The target is prefoldin subunit 4 from Plasmodiidae.

Target sequence: MGDIKQNKYDLGLDMTVDDQKKIGKFTNLHYKEPLYEHKIKMMKENIMNIDSSIDEVSLAFDSNDIMLNIGDCFFKFDLDYIEEHLEDRKSEELANLNEMELEYKTKLNEKQKLKTELYAKFGNRIDLN

Starting binder sequence: MSEEEEIAEKIKEIIREFAKDKKQEKIILSQFESFMKIKDEVIDEDDDDEMPFKIFVKIFAKLILKEINEDLAEEILKYLD

Modelled complex:
Amino acid sequence: MGDIKQNKYDLGLDMTVDDQKKIGKFTNLHYKEPLYEHKIKMMKENIMNIDSSIDEVSLAFDSNDIMLNIGDCFFKFDLDYIEEHLEDRKSEELANLNEMELEYKTKLNEKQKLKTELYAKFGNRIDLN
Amino acid sequence: MSEEEEIAEKIKEIIREFAKDKKQEKIILSQFESFMKIKDEVIDEDDDDEMPFKIFVKIFAKLILKEINEDLAEEILKYLD
């Protein structure tokens, strides 16, 4: 049964500057977590919208009746340009999404490492959830 | 005096008022000063979604002070709300 007066429940006696840094870094990552999730969700939705637009343009291009559209050569070239532009934008957004997902995974791993280290030292005296 | 400096000084006043004794007051003030000095190291300065100062200070009350002096931690959180 040891001495329970002050030392067992007093984080102020055994908390170092390094411990404060770990707590701050963990909490910053915890604060950012839903912001990353929201950004990733919006990027995925934007890619889905670009895909839908590409499908619509591609369908319009394939359905174009060449006899009806002799005077519409500019319209057909505009559809080709729009489709190519949308494909380029999709490729750029996919690259941005992949970069964001990798960054998010790295931050989640760092958060878990800090959580493990803090619980190893403080146990149930700290609630990181 | 900036808003952050005003908040920090008010929190020090709350610590002096609600600490159990002079020894605890000195320890908690020292820990608060140390925690304030690490802000720039733990918060990404290049991020448009930077954690607000009040949330950073709430970490001190919730995670560092709560087990030391729950009444003090609650008074600080009440002020920050």

All structures and effects on binding described here come from computer prediction, not from laboratory experiments.

Q: Would serine in place of the binder's Asp44 and isoleucine in place of its Leu63 help or hurt the predicted interaction?

A: Neither, really, so the starting design stays. In helix 3, Ile63 keeps leucine's contact with target Ile23 and adds Ile126 and Leu128, a hydrophobic patch. Loop position 44 only grazes the target either way.

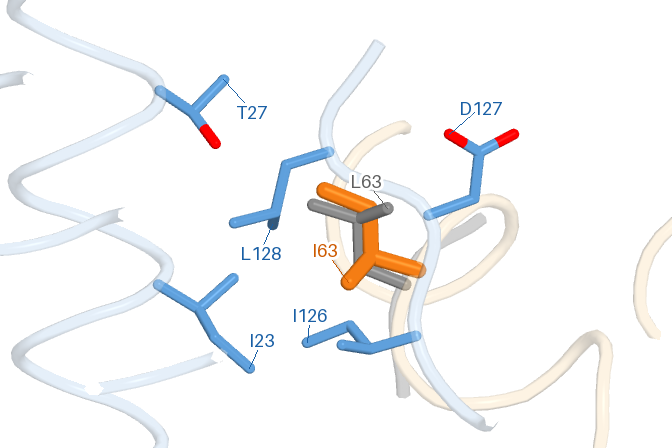
Isoleucine in place of Leu63 near target Ile23, Ile126 and Leu128, with the old side chain gray, the new one orange and target residues blue. The close-ups each come from a single predicted structure, whose polar contacts are dashed; the text follows the consensus of the predictions, so the two can differ.

Q: How does the prediction rate isoleucine in place of Val42, valine in place of Met51 and Leu63, and leucine in place of Glu67?

A: They help, and all four are carried forward. In helix 3, glutamate rests only against target Arg125, whereas Leu67 also reaches Phe122 and Ile126, and Val63 adds Ile126 and Leu128. Ile42 in helix 2 lies against target Gly24, Lys25 and Asn28, while loop Val51 retains methionine's contacts. Wider nonpolar packing may explain the gain, though no substitution is isolated.

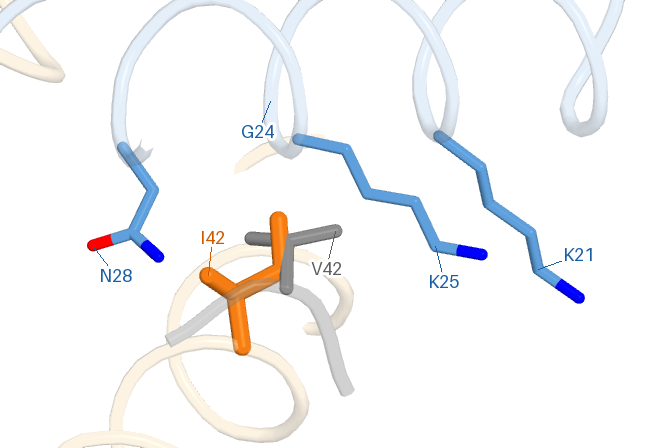
Isoleucine in place of Val42, with target Lys21, Gly24, Lys25 and Asn28.

Q: Would histidine in place of Ser34, glutamate in place of Lys37 and Leu67, and valine in place of Ile42 be a step backward?

A: Yes, predicted binding worsens sharply, and no reliable pose emerges. Ser34 in helix 2 had hydrogen-bonded to target Gln20, while Lys37 had no regular partner. Positions 42 and 67 revert to their starting residues, presumably giving up the added packing.

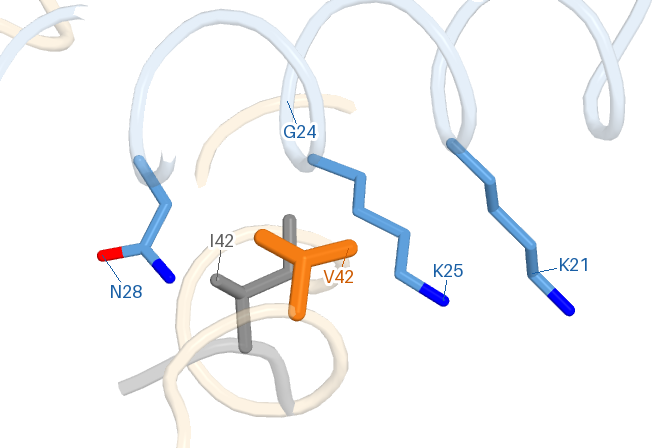
Valine in place of Ile42, with target Gly24, Lys25 and Asn28.

Q: Do serine in place of Asp49 and Leu67, methionine in place of Phe56 and alanine in place of Ile68 favour binding or disfavour it?

A: They strongly disfavour it in the model, which cannot place the binder confidently. Serine cannot make loop Asp49's salt bridge to target Lys39, and the smaller residues at 67 and 68 probably strip packing from helix 3.

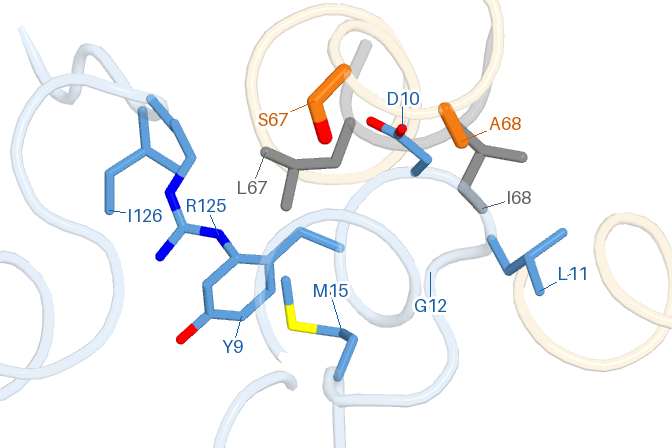
Serine in place of Leu67 and alanine in place of Ile68, laid onto the earlier pose near target Gly12, Arg125 and Ile126.

Q: Would tryptophan in place of Asp49 and leucine in place of Ile68 help or hurt?

A: Hurt, by prediction. Trp49 leans on target Asn28, abandoning aspartate's contacts with Lys32, Leu35 and Lys39, where a negative charge seems better suited. Leu68 shifts from target Gly12 to Leu13.

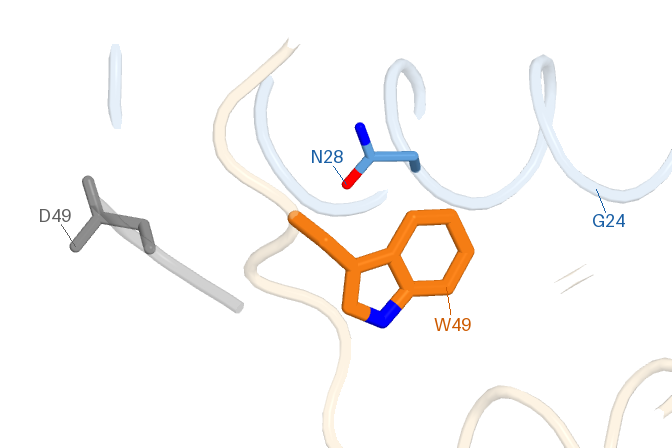
Tryptophan in place of Asp49 near target Gly24 and Asn28, with the old binder laid onto the new pose.

Q: Rate glutamine in place of both Phe35 and Asp49: helpful, harmful or neutral?

A: Very harmful to predicted binding, with no trustworthy pose. Phe35 in helix 2 had covered target Gln20, Ile23 and Gly24. Glutamine offers neither that broad ring nor aspartate's charge, and either loss could matter.

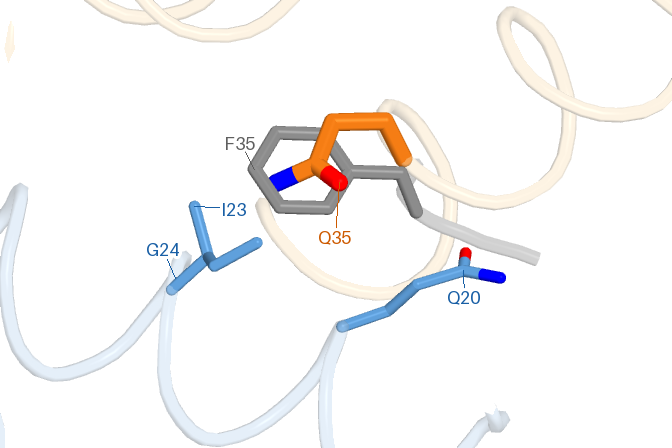
Glutamine in place of Phe35, with target Gln20, Ile23 and Gly24.

Q: Would tyrosine in place of Val51, asparagine in place of Phe56 and glutamine in place of Ile59 set the binder back?

A: Yes, modelled binding is far worse. Tyr51 adds target Thr27 and Gln59 keeps it, but in helix 3, Asn56 hardly reaches target Gly24. Glycine's missing side chain leaves a space that phenylalanine probably fills better.

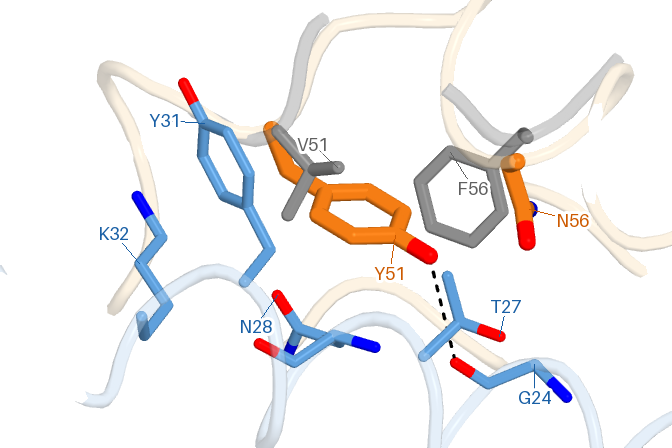
Tyrosine in place of Val51 and asparagine in place of Phe56, with target Gly24, Thr27, Asn28 and Tyr31.

Q: Do lysine in place of Gln31 and asparagine in place of Ser34 favour binding or disfavour it?

A: They favour it, the model says, and both join the best design so far. From helix 2, Lys31 hydrogen-bonds to the backbone of target Gly12 and Met15; its long chain and amino group suit exposed loop carbonyls. That may outweigh the bonds to target Gln20 that are lost, including Ser34's.

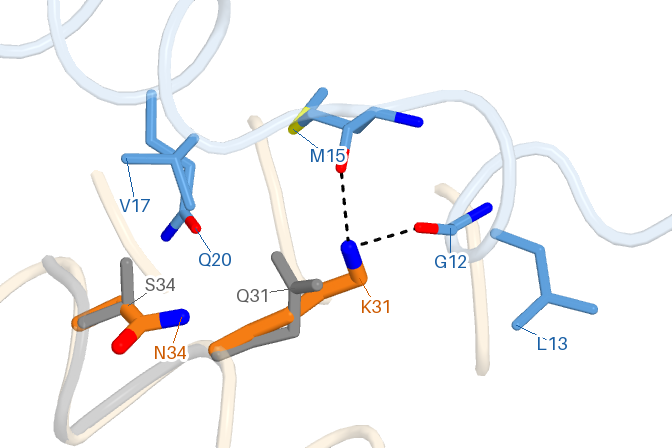
Lysine in place of Gln31 and asparagine in place of Ser34, with target Gly12, Met15, Val17 and Gln20.

Q: Would glycine in place of Lys23, leucine in place of Ile55, and methionine in place of Phe56 and Leu67 help or hurt?

A: Hurt, as computed. Leu55 gains target Thr27, but Met56 loses Gly24 and Met67 loses Ile126, suggesting that shape matters as well as hydrophobicity. Gly23 gives up only a faint contact, though glycine could loosen helix 2.

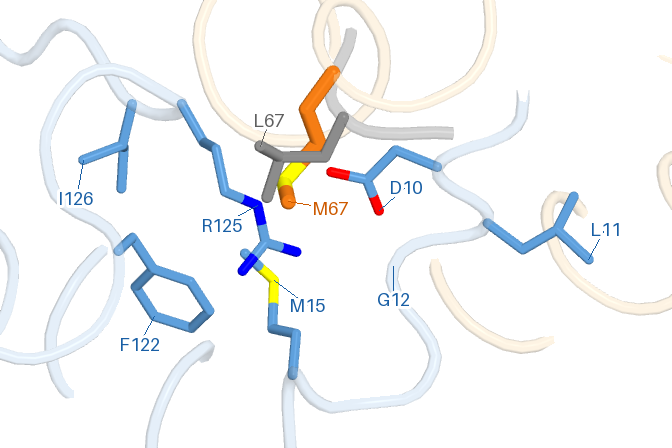
Methionine in place of Leu67, with target Met15, Arg125 and Ile126.

Q: Rate tyrosine in place of Phe35 and proline in place of Lys66: helpful, harmful or neutral?

A: Very harmful, in the prediction. Tyr35 loses the packing on target Ile23 and Gly24. Position 66 has no stable target contact, but proline may disrupt helix 3.

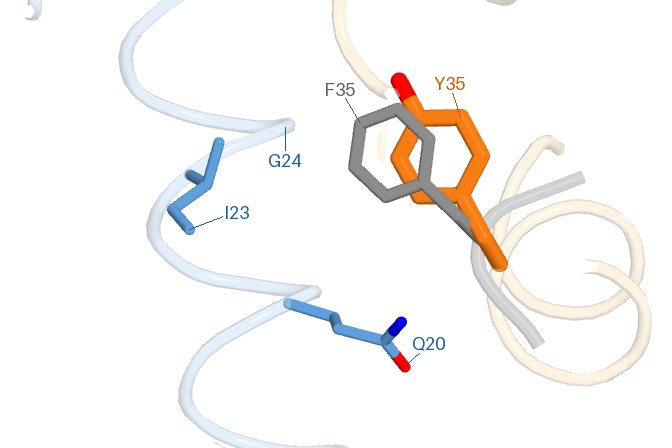
Tyrosine in place of Phe35, with target Gln20, Ile23 and Gly24.

Q: Would tyrosine in place of Phe35 and isoleucine in place of Leu65 be a step backward?

A: Yes, predicted binding worsens. Tyr35 merely brushes the target surface that phenylalanine covers, and position 65 in helix 3 stays off the interface. The milder loss is consistent with proline adding harm in the previous step.

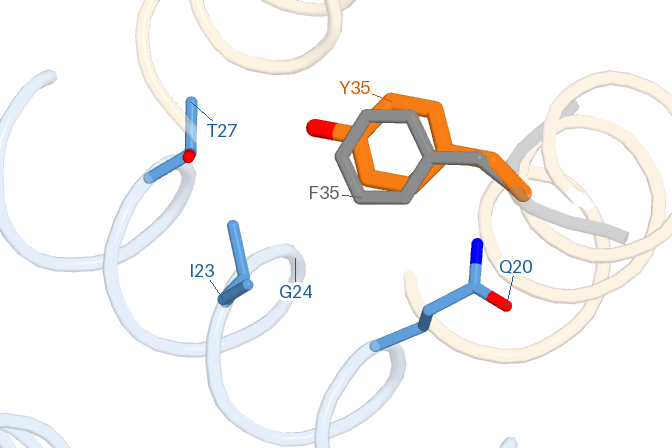
Tyrosine in place of Phe35, with target Gln20, Ile23, Gly24 and Thr27.

Q: Do valine in place of Phe35 and alanine in place of Asp46 favour binding or disfavour it?

A: They heavily disfavour modelled binding. Valine appears too short to cover target Ile23 and Gly24. In the loop, alanine forfeits Asp46's hydrogen bond to target Asn28 and salt bridge with Lys32.

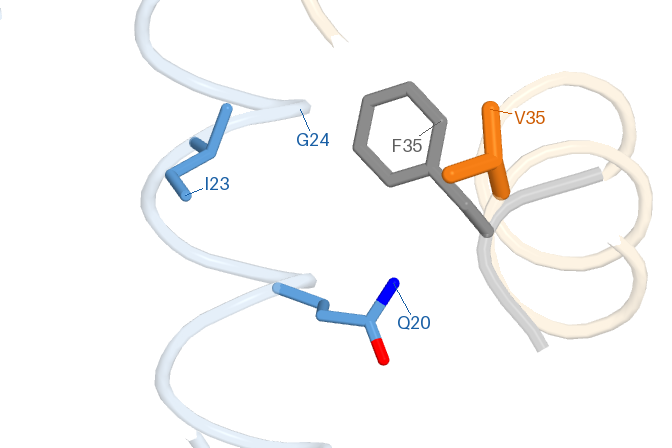
Valine in place of Phe35, with target Gln20, Ile23 and Gly24.

Q: Would leucine in place of Ile14, tyrosine in place of Phe35 and serine in place of Ile59 help or hurt?

A: Neither, by prediction, so none is kept. Here Tyr35 does settle against target Gln20, Ile23 and Gly24, so its fit seems to depend on its surroundings, perhaps on room freed by serine. Ser59 in helix 3 adds a hydrogen bond to target Thr27. Position 14 in helix 1 lies outside the interface.

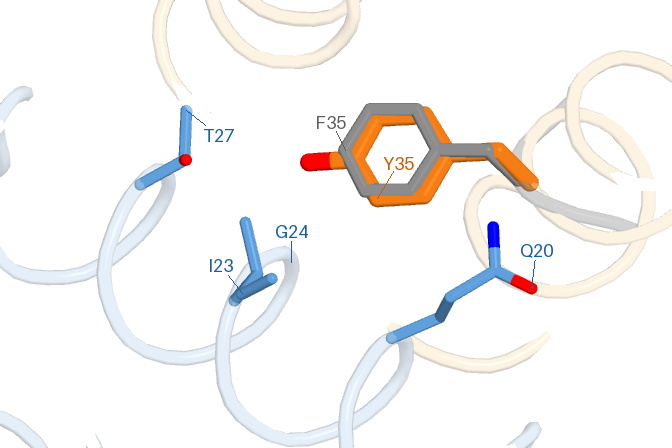
Tyrosine in place of Phe35, with target Gln20, Ile23, Gly24 and Thr27.

Q: Rate tyrosine in place of Phe18 and serine in place of Ile59: helpful, harmful or neutral?

A: Neutral in the model, and the best design so far stands. Ser59 again hydrogen-bonds to target Thr27, where isoleucine only packs, without evident gain. Position 18 in helix 1 has no lasting target contact.

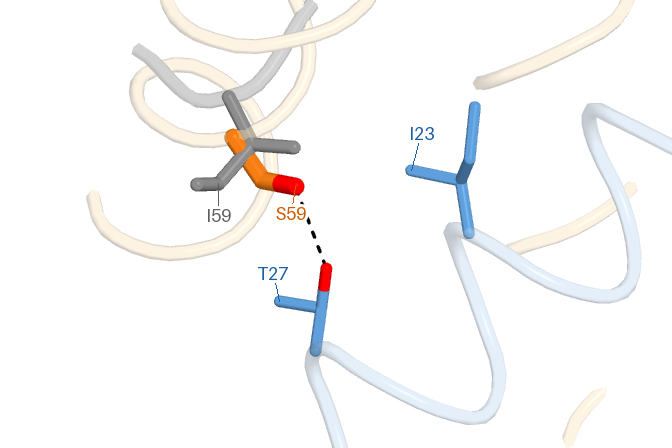
Serine in place of Ile59, with target Ile23 and Thr27.

Q: Would leucine in place of Ile38 and glycine in place of Pro52 set the binder back?

A: Yes, predicted binding falls steeply, and the pose moves. Leu38 in helix 2 adds target Val17, but Gly52 loses proline's contact with target Tyr31. Glycine may also make the loop too flexible.

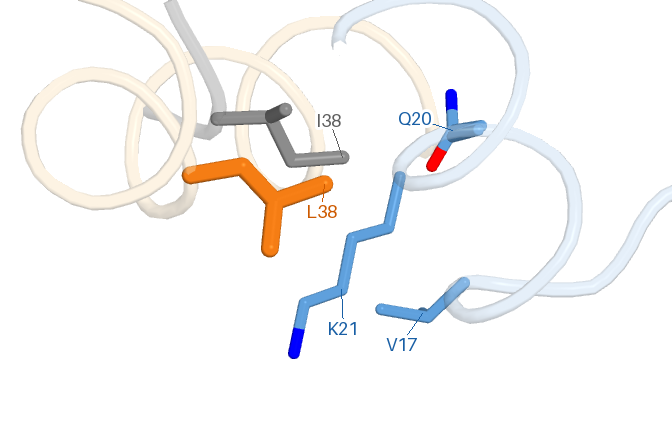
Leucine in place of Ile38, with target Val17, Gln20 and Lys21.

Q: Do isoleucine in place of Lys23, tyrosine in place of Ile59, alanine in place of Lys62 and aspartate in place of Leu67 favour binding or disfavour it?

A: They disfavour it, as modelled. Asp67 forms a salt bridge with target Arg125 but surrenders packing on Met15 and Ile126, and Ala62 in helix 3 loses a hydrogen bond to the backbone of target Asn129. New contacts from Ile23 to target Tyr9 and from Tyr59 to target Phe26 apparently cannot compensate.

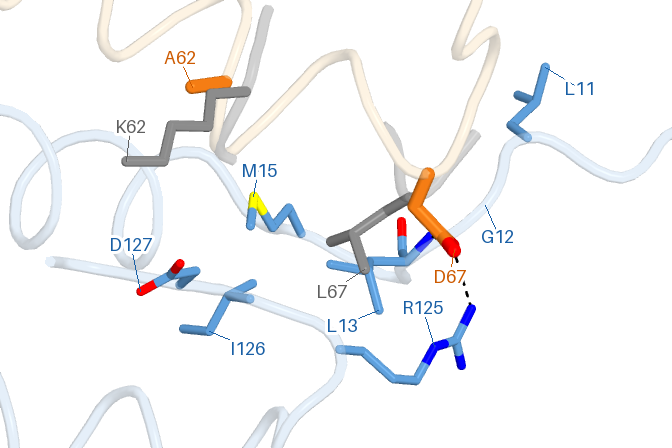
Aspartate in place of Leu67 and alanine in place of Lys62, with target Met15, Arg125 and Ile126.

Q: Would proline in place of Asp48, serine in place of Ile59 and asparagine in place of Asp81 help or hurt?

A: Help, by prediction, and all three are kept. Ser59 bonds to target Thr27, as it does in the neutral steps, so that bond alone is an unlikely explanation. Neither Pro48 nor terminal Asn81 holds the target, but proline may stiffen the loop, where binder Ile43 now meets target Asn28 and Asp47 replaces Asp46 as partner to target Lys32.

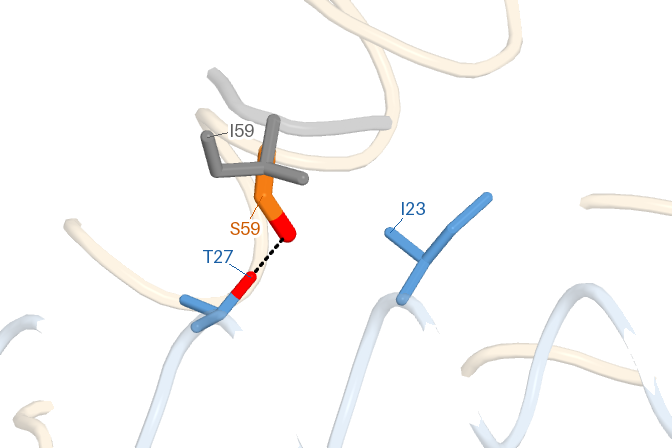
Serine in place of Ile59, with target Ile23 and Thr27.

Q: Rate glycine in place of Ser2 and tyrosine in place of Lys39: helpful, harmful or neutral?

A: Neutral for predicted binding, so neither is kept. The binder's N-terminal position 2 and helix 2 position 39 lack steady target contacts before and after.

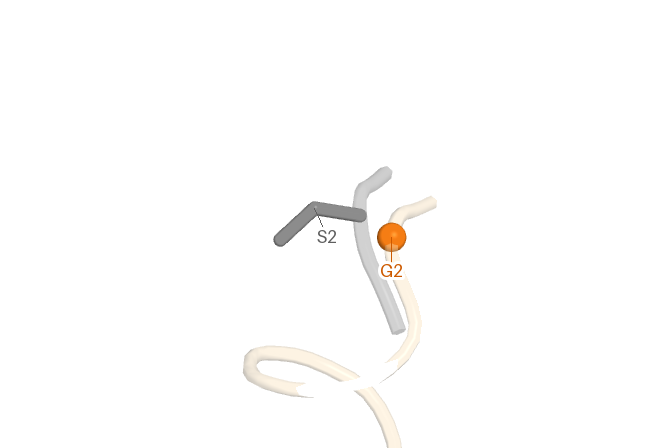
Glycine in place of Ser2, with no target residue close enough to draw.

Q: Would phenylalanine in place of Pro52, glutamine in place of Phe56 and valine in place of Ile64 be a step backward?

A: Yes, computed binding worsens. Phe52 reaches more of the target, and Gln56 hydrogen-bonds to target Gly24 and Asn28. However, the shorter Val64 in helix 3 loses target Gln20 and Ile23, and binder Phe35 slips off target Ile23 and Gly24. That central packing may matter more than the new bonds.

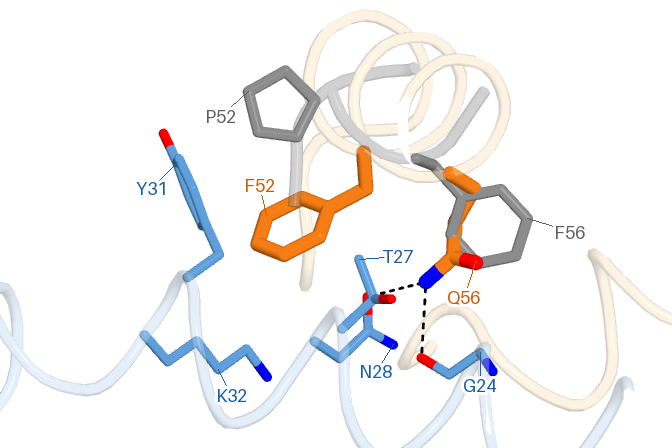
Glutamine in place of Phe56 and phenylalanine in place of Pro52, with target Gly24, Asn28, Tyr31 and Lys32.

The best design overall, predicted to bind far better than the start and with a confident interface, is: MSEEEEIAEKIKEIIREFAKDKKQEKIILSKFENFMKIKDEIIDEDDPDEVPFKIFVKSFAKVILKLINEDLAEEILKYLN

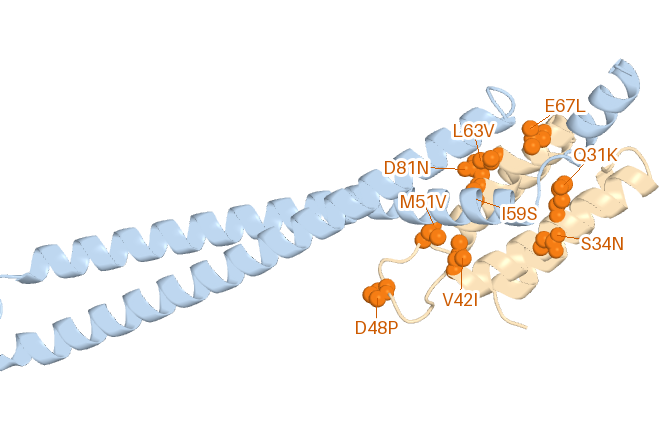
The final complex, with the target pale blue, the binder pale orange and side chains that differ from the start as orange spheres.

Q: What does this target want from a binder?

A: The predictions favour a nonpolar centre, with binder Phe35 and Phe56 over target Gly24, Ile64 against target Ile23, and Ile38 and Ile42 along the same target helix. They favour aliphatic Val63 and Leu67 beside target Ile126, and Lys31 reaching the backbone of target Gly12 and Met15. In the binder's loop, they favour Pro52 against target Tyr31 and acidic residues, notably Asp49, facing target Lys32 and Lys39. Position 59 accepts isoleucine or serine.

The predictions argue against small or polar replacements at 35, 56 and 67, removing the charge at 49, and proline within helix 3. Since substitutions always come in groups, these preferences remain inferences.